# A minibinder against a rhomboid-family membrane protein

The surface covered by the binder was largely helical: a stretch rich in leucine, alanine and glycine, bordered by loops and charged side chains. It belonged to a rhomboid-family integral membrane protein from Euzebya. The 67-residue minibinder had two helices joined by a long, aspartate-rich loop.

Target sequence: MTHPLLRRVRSLVNPIGPLDVRLATAWRRLIRRHPALDALAVNTTDLGSMYTVAGAAGLLAALGRRRDAADLAIVGTAAWFIGQESKRVFNRRRPFEADPALERLIKPPTGSSFPSGHATVAAAMATLMTRRSAGGRRWPWTAIAVWVPLTRIHVGVHYPGDTAAGAVLGWSIARSVERLVTTTRD

Starting binder sequence: MDFDDYFLYVNFVADLAENADDADDADDADDPDDPNDPEAIARRRRIRLLIQLLGYLMFFLDYDPNQ

The two are predicted to dock like this:
Amino acid sequence: MTHPLLRRVRSLVNPIGPLDVRLATAWRRLIRRHPALDALAVNTTDLGSMYTVAGAAGLLAALGRRRDAADLAIVGTAAWFIGQESKRVFNRRRPFEADPALERLIKPPTGSSFPSGHATVAAAMATLMTRRSAGGRRWPWTAIAVWVPLTRIHVGVHYPGDTAAGAVLGWSIARSVERLVTTTRD
Amino acid sequence: MDFDDYFLYVNFVADLAENADDADDADDADDPDDPNDPEAIARRRRIRLLIQLLGYLMFFLDYDPNQ
Repeated sequence: MTHPLLRRVRSLVNPIGPLDVRLATAWRRLIRRHPALDALAVNTTDLGSMYTVAGAAGLLAALGRRRDAADLAIVGTAAWFIGQESKRVFNRRRPFEADPALERLIKPPTGSSFPSGHATVAAAMATLMTRRSAGGRRWPWTAIAVWVPLTRIHVGVHYPGDTAAGAVLGWSIARSVERLVTTTRD
Repeated sequence: MDFDDYFLYVNFVADLAENADDADDADDADDPDDPNDPEAIARRRRIRLLIQLLGYLMFFLDYDPNQ
């Protein structure tokens, strides 16, 4: 049972590979000519770190938003855990591992390139927080969910497909967990 | 929590994240961290700064002057 499903999932991502390589190569050639952008990406990519999400949950609690803090802690932990376990299904080499010209700007992560854990966590956090925010207060969370994937591509540790899949996964986890949390309170 | 206490708490949370145990695998990076590795130290300091900046942003975006 799990064997045929794993094969189907892998076959759906295989065609993305050549496009991802072309996109990563184009990004390196056209975008990474700007040293200020290198620094910005390196210094902000950990907005998708589990430590940053844990910090955000603590800050919500300090602001008196204890329910949102608890929900973010749950969503973030689930996104991180599922993201890490999903990597065990895939054996995708990272851009810097597959092509020396696609050099990394950060300490080399281990494990599969696919899916991106930072993108998963950032998308999960943003999905929850945009639903818990009103009007323009949503934009910082959306910006994080968009920016973190771009930084992962920029620093050479993920392909665009890795980050897109991570974002979809993180969104799905946040929506599922929030639905579950709301139901159990009623 | 009043304004001054909140910003002290921001710095406390940021310090806690920077000084988090050197346990392996904090996120997408399944790499063990040597606590004296300059790249690991730099990463922890960047996370500290990100939490501080996020704390200031969250206060001003979620602040209700009538509270």

All structures and outcomes described here were computed, and none was measured in an experiment. Each step changed the baseline, meaning the best design up to that point. Changed residues always belong to the binder.

## Step 1: Asp30, Arg43 and Ile51

Asparagine went in place of Asp30, methionine in place of Arg43 and phenylalanine in place of Ile51. Asp30, in the long loop, had rested on target Thr110. In the second helix, Arg43 had formed a salt bridge with target Asp46, and Ile51 had packed against target Thr52.

When it came to this trio, predicted binding got far worse. No reliable pose emerged. Losing the salt bridge or crowding position 51 could have contributed, but the changes could not be separated.

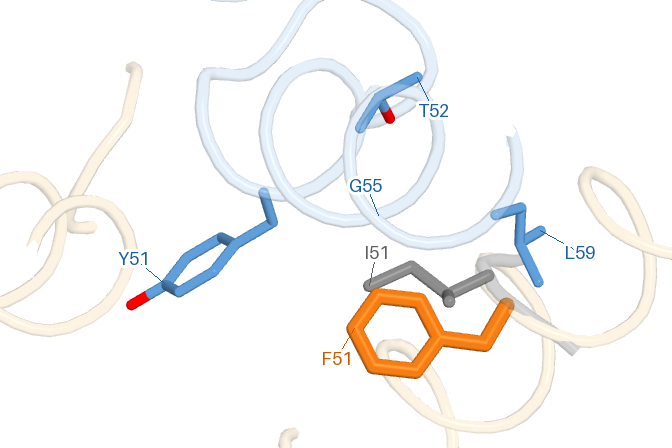
Phenylalanine (orange) in place of Ile51 (gray), with target Tyr51, Thr52, Gly55 and Leu59 (blue). Dashes in these pictures mark polar contacts in a single prediction; the discussion ignores those that don't recur across predictions.

## Step 2: Tyr6, Asn11 and Glu39

The variant had phenylalanine in place of Tyr6 and aspartate in place of both Asn11 and Glu39. In the first helix, Tyr6 had lain against target Leu59, Ala62 and Leu63, while Asn11 had no lasting contact. Glu39, in the second helix, had touched target Lys107.

Together these changes sharply worsened predicted binding. The binder could not be placed with confidence, leaving no contacts to explain why such conservative substitutions cost so much.

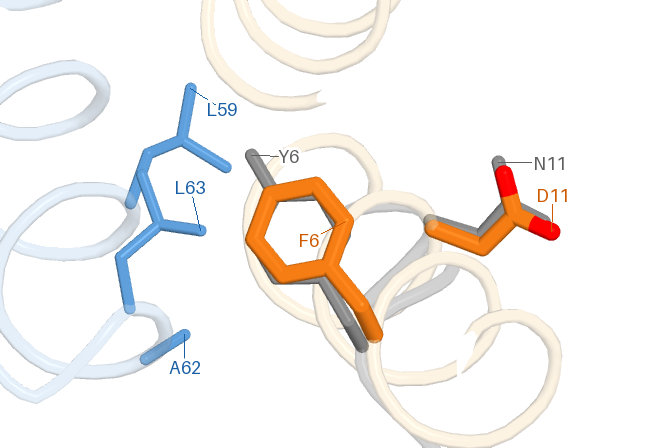
Phenylalanine in place of Tyr6 and aspartate in place of Asn11, with target Leu59, Ala62 and Leu63.

## Step 3: Asp30

Histidine was put in place of Asp30, the loop residue resting on target Thr110.

For this variant, the modelled interface bound about as well as before, and the baseline stood. Histidine only grazed Thr110, suggesting that neither close packing nor a negative charge mattered much here.

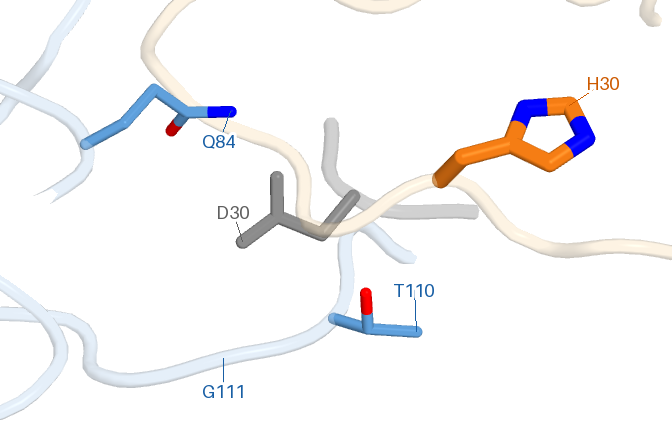
Histidine in place of Asp30, with target Gln84, Thr110 and Gly111.

## Step 4: Arg43

Tyrosine in place of Arg43 altered the helical residue that had packed against target Asp46 and paired with its charge.

The predicted binding outcome, with the baseline as the point of comparison, was a loss. No dependable pose was found. Tyrosine cannot offer a carboxylate a positive charge, so the missing salt bridge was a likely cause, as it may have been with methionine in step 1.

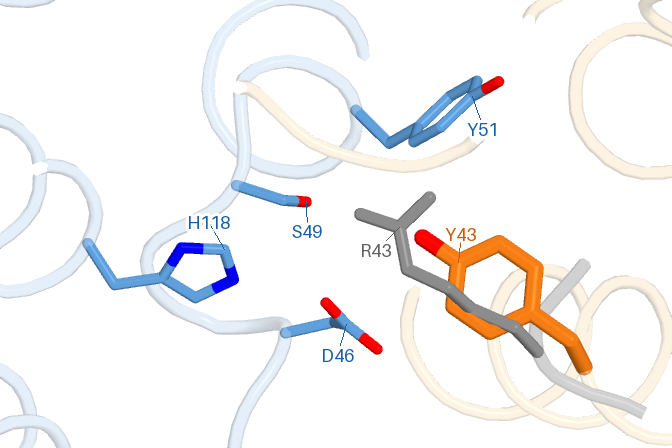
Tyrosine in place of Arg43, with target Asp46, Ser49, Tyr51 and His118.

## Step 5: Arg46

Isoleucine went in place of Arg46 in the second helix. The arginine had packed against target Val42 and Asn43 and hydrogen-bonded to the Val42 backbone.

The effect on predicted binding was a large reduction. The model settled on no credible arrangement. Short, branched and nonpolar, the isoleucine side chain probably lacked both the reach and the hydrogen-bond donor that this site needed.

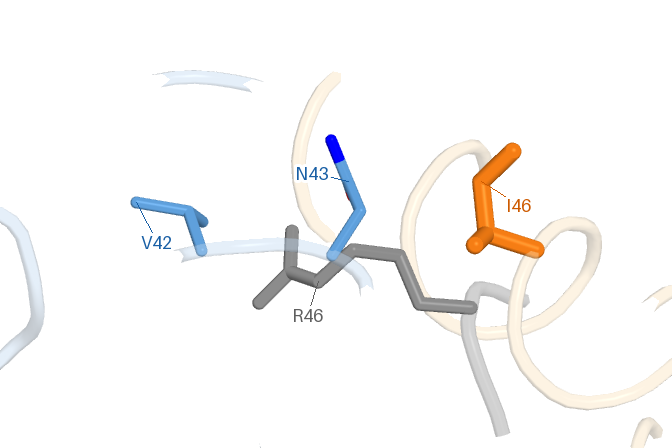
Isoleucine in place of Arg46, with target Val42 and Asn43.

## Step 6: Val13, Asp28 and Leu49

This step put isoleucine in place of Val13, asparagine in place of Asp28 and arginine in place of Leu49. Val13, in the first helix, had touched target Gly55. Loop residue Asp28 had met target His118 and formed a salt bridge with target Arg152. Leu49, in the second helix, had no regular partner.

In this variant, the modelled bond with the target was stronger, and all three changes entered the baseline. Ile13 covered target Gly55, Gly58 and Leu59, and Arg49 hydrogen-bonded to target Asn43. Asn28 kept no steady contact, and binder Ile47 left target Tyr51. Glycines leave room on a helix face that the larger isoleucine plausibly filled, although no change was isolated.

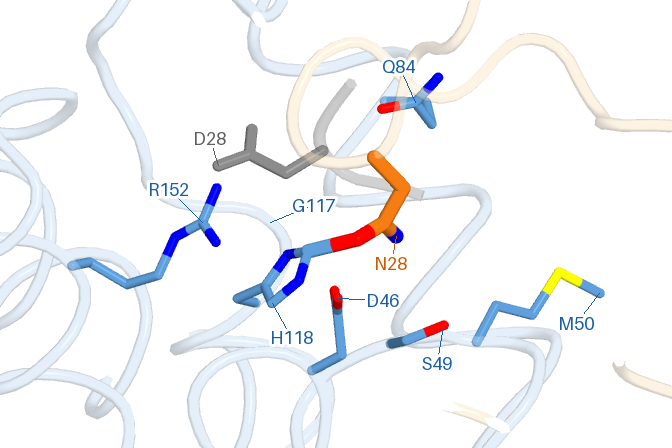
Asparagine in place of Asp28, with target residues including Asp46, His118 and Arg152.

## Step 7: Asp30

Isoleucine was tried in place of Asp30, which by then had no persistent contact with the target.

When it came to this change, predicted binding stayed about where it was, as did the baseline. Ile30 likewise found no partner, consistent with a tolerant loop position. Elsewhere, binder Leu57 gained packing on target Pro140, while binder Asp21 lost its backbone hydrogen bond to target Tyr51.

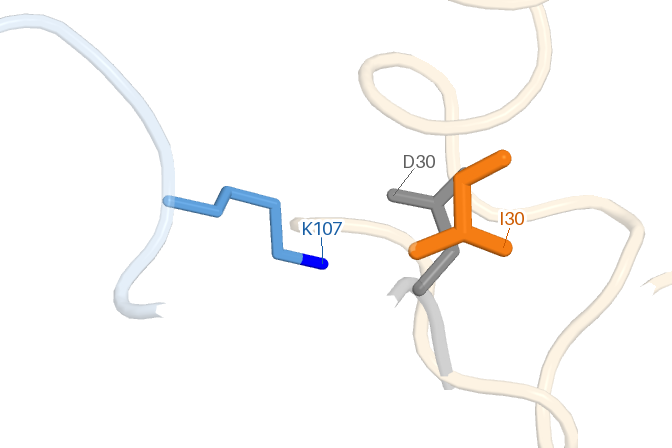
Isoleucine in place of Asp30, with target Lys107.

## Step 8: Asp21

Proline went in place of Asp21, a loop residue whose backbone had hydrogen-bonded to target Tyr51.

This change improved predicted binding and was carried forward. The backbone bond survived, and target Tyr51 gained packing from binder Ile47 and Arg44, the latter also hydrogen-bonding to it. Proline restricts backbone motion and may have steadied the loop in a shape that let the second helix close on the tyrosine.

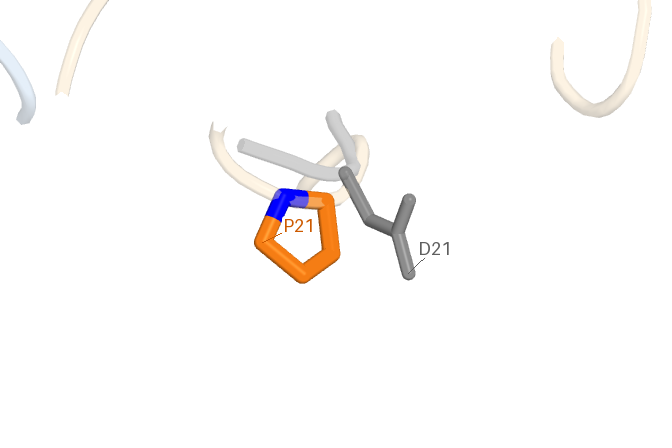
Proline in place of Asp21, with no target residue near enough to be drawn.

## Step 9: Arg43, Ile51 and Leu61

The second helix received tryptophan in place of Arg43, serine in place of Ile51 and tyrosine in place of Leu61. Arg43 had paired with target Asp46, and Ile51 had touched target Thr52. Leu61 had packed against target Arg137 and Pro140, its backbone hydrogen-bonding to Arg137.

For this variant, the interface was predicted to bind far worse. Its pose was unresolved. Removing Arg43 had already proved costly alone, but the other changes may have added to the damage.

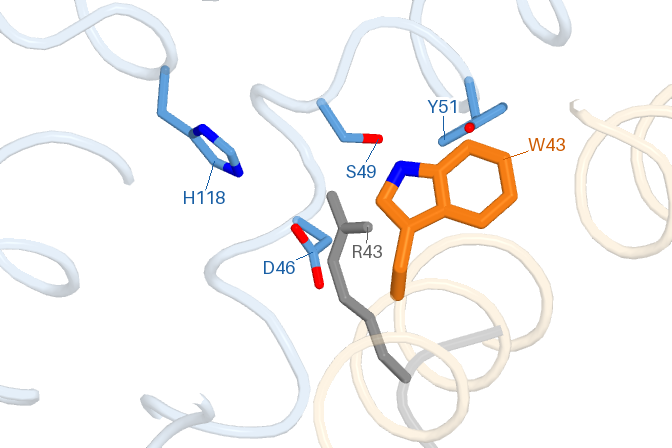
Tryptophan in place of Arg43, laid onto the earlier design's pose, with target Asp46, Ser49, Tyr51 and His118.

## Step 10: Asp24, Glu39 and Ile51

The changes were leucine in place of Asp24, valine in place of Glu39 and asparagine in place of Ile51. The Asp24 backbone had hydrogen-bonded from the loop to target Gln84, while Glu39 and Ile51 had rested on target Lys107 and Thr52, respectively.

The computed binding outcome was a heavy loss. The pose shifted: Leu24 lay against target Tyr51, Val39 lost contact, and Asn51 only brushed its surroundings. Binder Ile13 left target Gly58 and Leu59, although binder Asp27 gained bonds to target His118 and Arg152. A polar residue at 51 may have loosened the helical packing, but it was not tested alone.

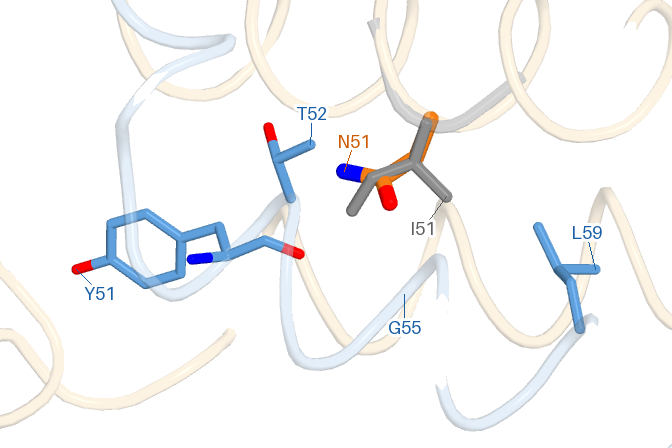
Asparagine in place of Ile51, with target Tyr51, Thr52, Gly55 and Leu59.

## Step 11: Pro65

Alanine went in place of Pro65, a residue in the binder's tail with no stable target contact.

The effect on predicted binding was roughly neutral, and the change was not kept. Ala65 packed against target Arg137, which gained a salt bridge from binder Asp64. Binder Asp62 lost its bridge to target Arg65, and binder Leu61 left target Pro140. The exchanges appeared to cancel.

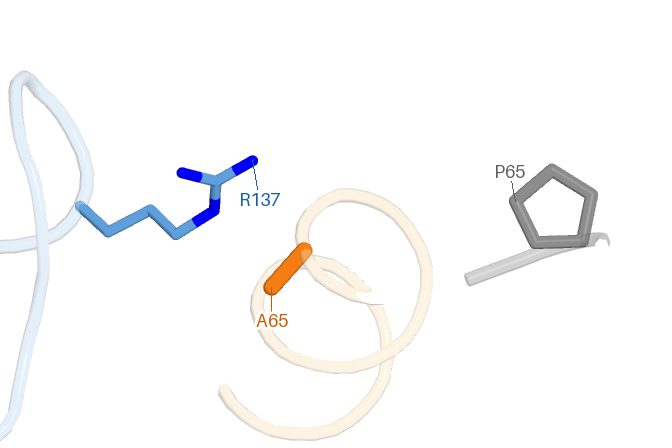
Alanine in place of Pro65, with target Arg137 and the earlier binder laid onto the variant's pose.

## Step 12: Ala29

Valine was put in place of Ala29, which had skimmed target Lys107, Pro109 and Thr110 from the long loop.

In this variant, the predicted bond was about as strong as in the baseline, which remained. Val29 merely grazed target Gln84 and Thr110. Binder Asp25 gained a hydrogen bond to target Ser49 but approached the like charge of target Asp46, while binder Asp24 and Ala26 lost backbone bonds to target Gln84. The loop seemed able to rearrange at little net cost.

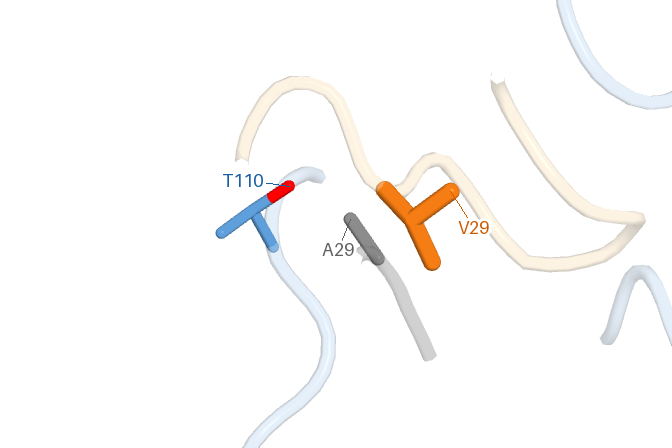
Valine in place of Ala29, with target Thr110.

## Step 13: Met1, Asn28 and Arg46

Glutamine went in place of Met1, aspartate in place of Asn28 and tyrosine in place of Arg46. The terminal Met1 had touched target Ala62, and Asn28 had lightly met target Asp46, Pro109 and His118. Arg46 had held target Val42 and Asn43.

When it came to this combination, predicted binding got much worse. No trustworthy pose remained. Given step 5, losing Arg46 and its hydrogen bond was the leading suspect, though not a proven one.

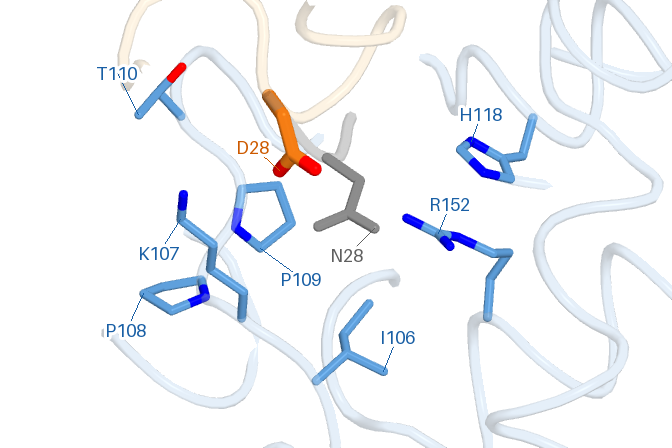
Aspartate in place of Asn28, with target residues including Pro109, His118 and Arg152.

## Step 14: Asp27, Asp30 and Met58

This variant had glutamate in place of Asp27, arginine in place of Asp30 and tyrosine in place of Met58. Loop residue Asp27 had formed salt bridges with target Lys87 and Arg94, and hydrogen bonds with target Gly117, His118, Arg152 and His158. Asp30 had grazed target Lys107. Met58, in the second helix, had nestled among target Leu59, Leu60, Leu63 and Trp141.

Together these changes greatly worsened predicted binding. The binder's position became uncertain. Glutamate may have been too long for the polar network, arginine repelled by Lys107, or tyrosine too rigid for the hydrophobic patch.

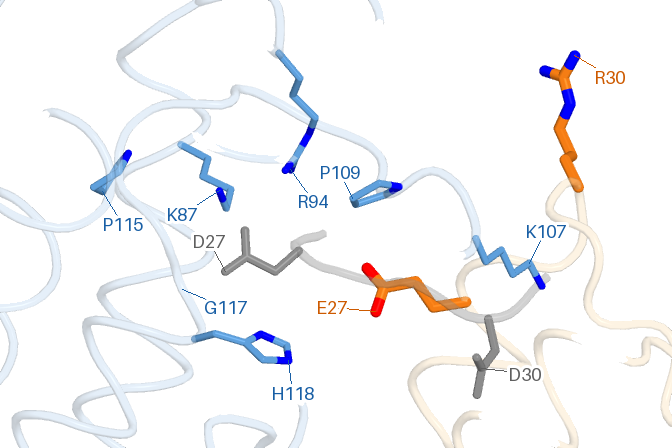
Glutamate in place of Asp27 and arginine in place of Asp30, laid onto the earlier design's pose, with target residues including Lys87, Arg94 and Lys107.

## Step 15: Ile51, Gly55 and Met58

The second helix took threonine in place of Ile51, tyrosine in place of Gly55 and phenylalanine in place of Met58. Ile51 had rested on target Thr52, Gly55 had just reached target Leu59, and Met58 had sat among the target's leucines and Trp141.

For this variant, the modelled interface bound far worse. No convincing pose was obtained. Aromatic rings may have crowded the closely apposed helices, though their effect could not be separated from threonine's.

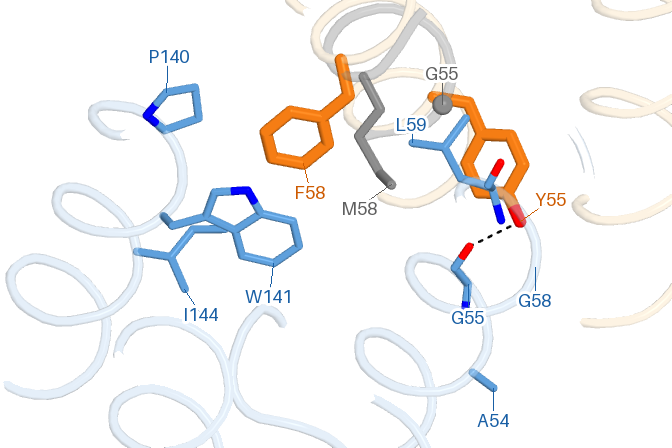
Phenylalanine in place of Met58 and tyrosine in place of Gly55, with target residues including Gly55, Leu59 and Trp141.

## Step 16: Asp5, Phe59 and Pro65

Glutamate went in place of Asp5, tryptophan in place of Phe59 and alanine in place of Pro65. Neither Asp5, in the first helix, nor Pro65 had a steady contact. Phe59, in the second helix, had brushed target Leu63.

The predicted binding outcome was a gain, and all three changes joined the baseline. Glu5 remained unpartnered and Trp59 only brushed Leu63. Ala65 packed against target Gly64 and made a backbone-to-backbone hydrogen bond with Leu63. Binder Leu54 and Leu57 gained packing on target Leu59 and Trp139, respectively, while binder Asp62 moved from target Arg65 to Arg137. Alanine frees a backbone NH that proline lacks, but it had been neutral alone, so the gain probably required at least one companion change.

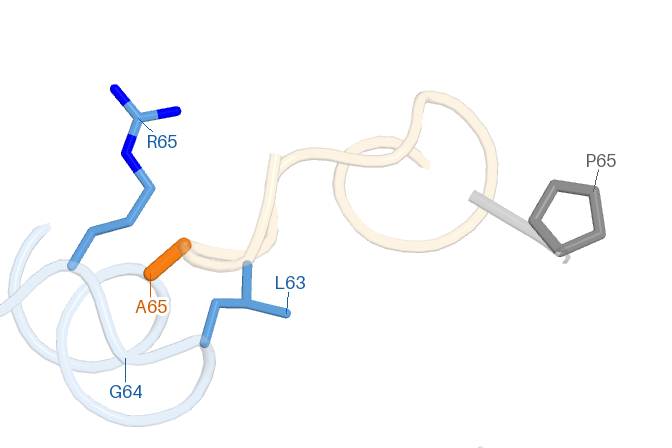
Alanine in place of Pro65, with target Leu63, Gly64 and Arg65 and the earlier binder laid onto the variant's pose.

## Step 17: Arg49

Methionine was tried in place of Arg49, which by then only skirted target Asn43.

The effect on predicted binding was about neutral, so arginine stayed. Met49 had no lasting contact, suggesting that this position contributed little in this baseline.

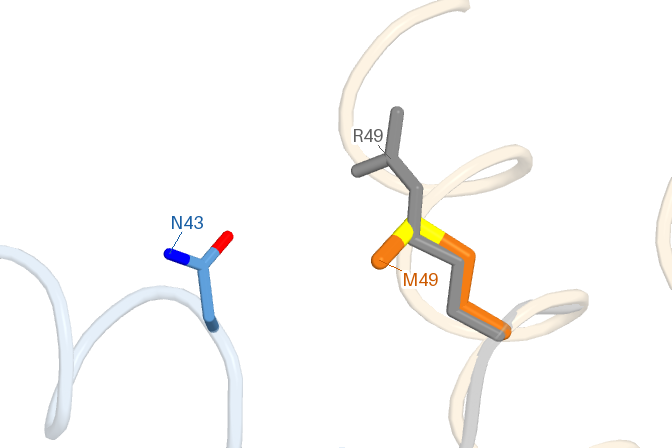
Methionine in place of Arg49, with target Asn43.

## Step 18: Tyr6, Asp25 and Ala29

The changes were tryptophan in place of Tyr6, glutamate in place of Asp25 and leucine in place of Ala29. Tyr6 had packed against target Ala62 and Leu63. In the loop, Asp25 had grazed target Trp80 and Gln84, and Ala29 had touched target Lys107.

In this variant, the predicted bond was weaker than in the baseline. Trp6 lay on target Leu59 and Leu63, Glu25 formed a salt bridge with target Arg152, and Leu29 reached target Trp80. However, binder Asp24 lost its backbone bond to target Gln84, and binder Ala26 left target Lys87 and Arg94. The larger residues may have displaced the loop, although similar losses had been tolerated in step 12.

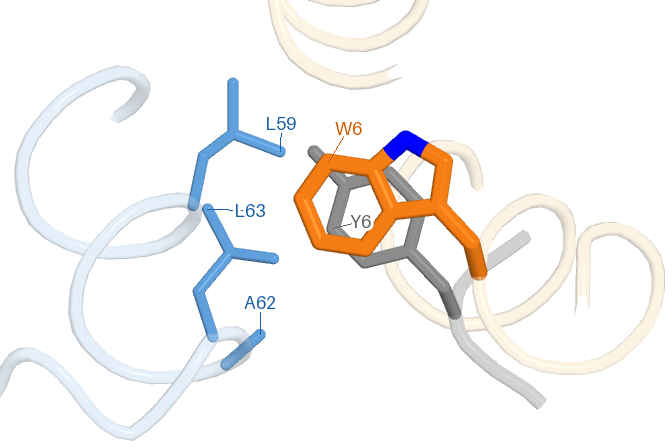
Tryptophan in place of Tyr6, with target Leu59, Ala62 and Leu63.

## What the target favored

The best design came from step 16 and also carried the changes of steps 6 and 8. Its predicted binding was far better than the starting design's, and its interface was modelled with confidence.

Final binder sequence: MDFDEYFLYVNFIADLAENAPDADDADNADDPDDPNDPEAIARRRRIRRLIQLLGYLMWFLDYDANQ

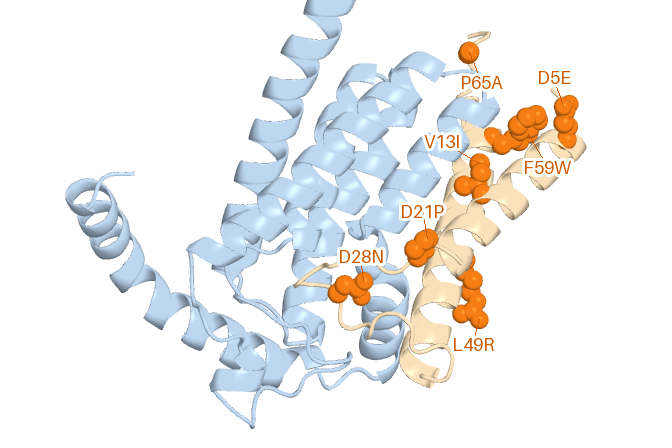
The final complex, with the target pale blue, the binder pale orange and side chains that differ from the start as orange spheres.

The predictions favored a nonpolar core, with binder Tyr6, Val10, Ile13, Leu50, Ile51, Leu54, Leu57 and Met58 covering the target's helices around Leu47, Gly55, Leu59, Leu63 and Trp141. Around it, the clearest preferences were for arginine at binder position 43, facing target Asp46, and at 46, bonding to the target Val42 backbone. Proline at 21 helped, apparently by organizing contacts around target Tyr51. Binder Asp27 anchored the loop at target Lys87 and Arg94, and the tail engaged target Leu63 and Arg137. Binder positions 29, 30 and 49 tolerated the single changes tried.

Above all, the predictions argued against replacing Arg43 or Arg46 with uncharged residues. Less firmly, because these changes came only in combinations, they disfavored polar or aromatic residues at 51, aromatic rings at 55 or 58, and a longer acid at 27.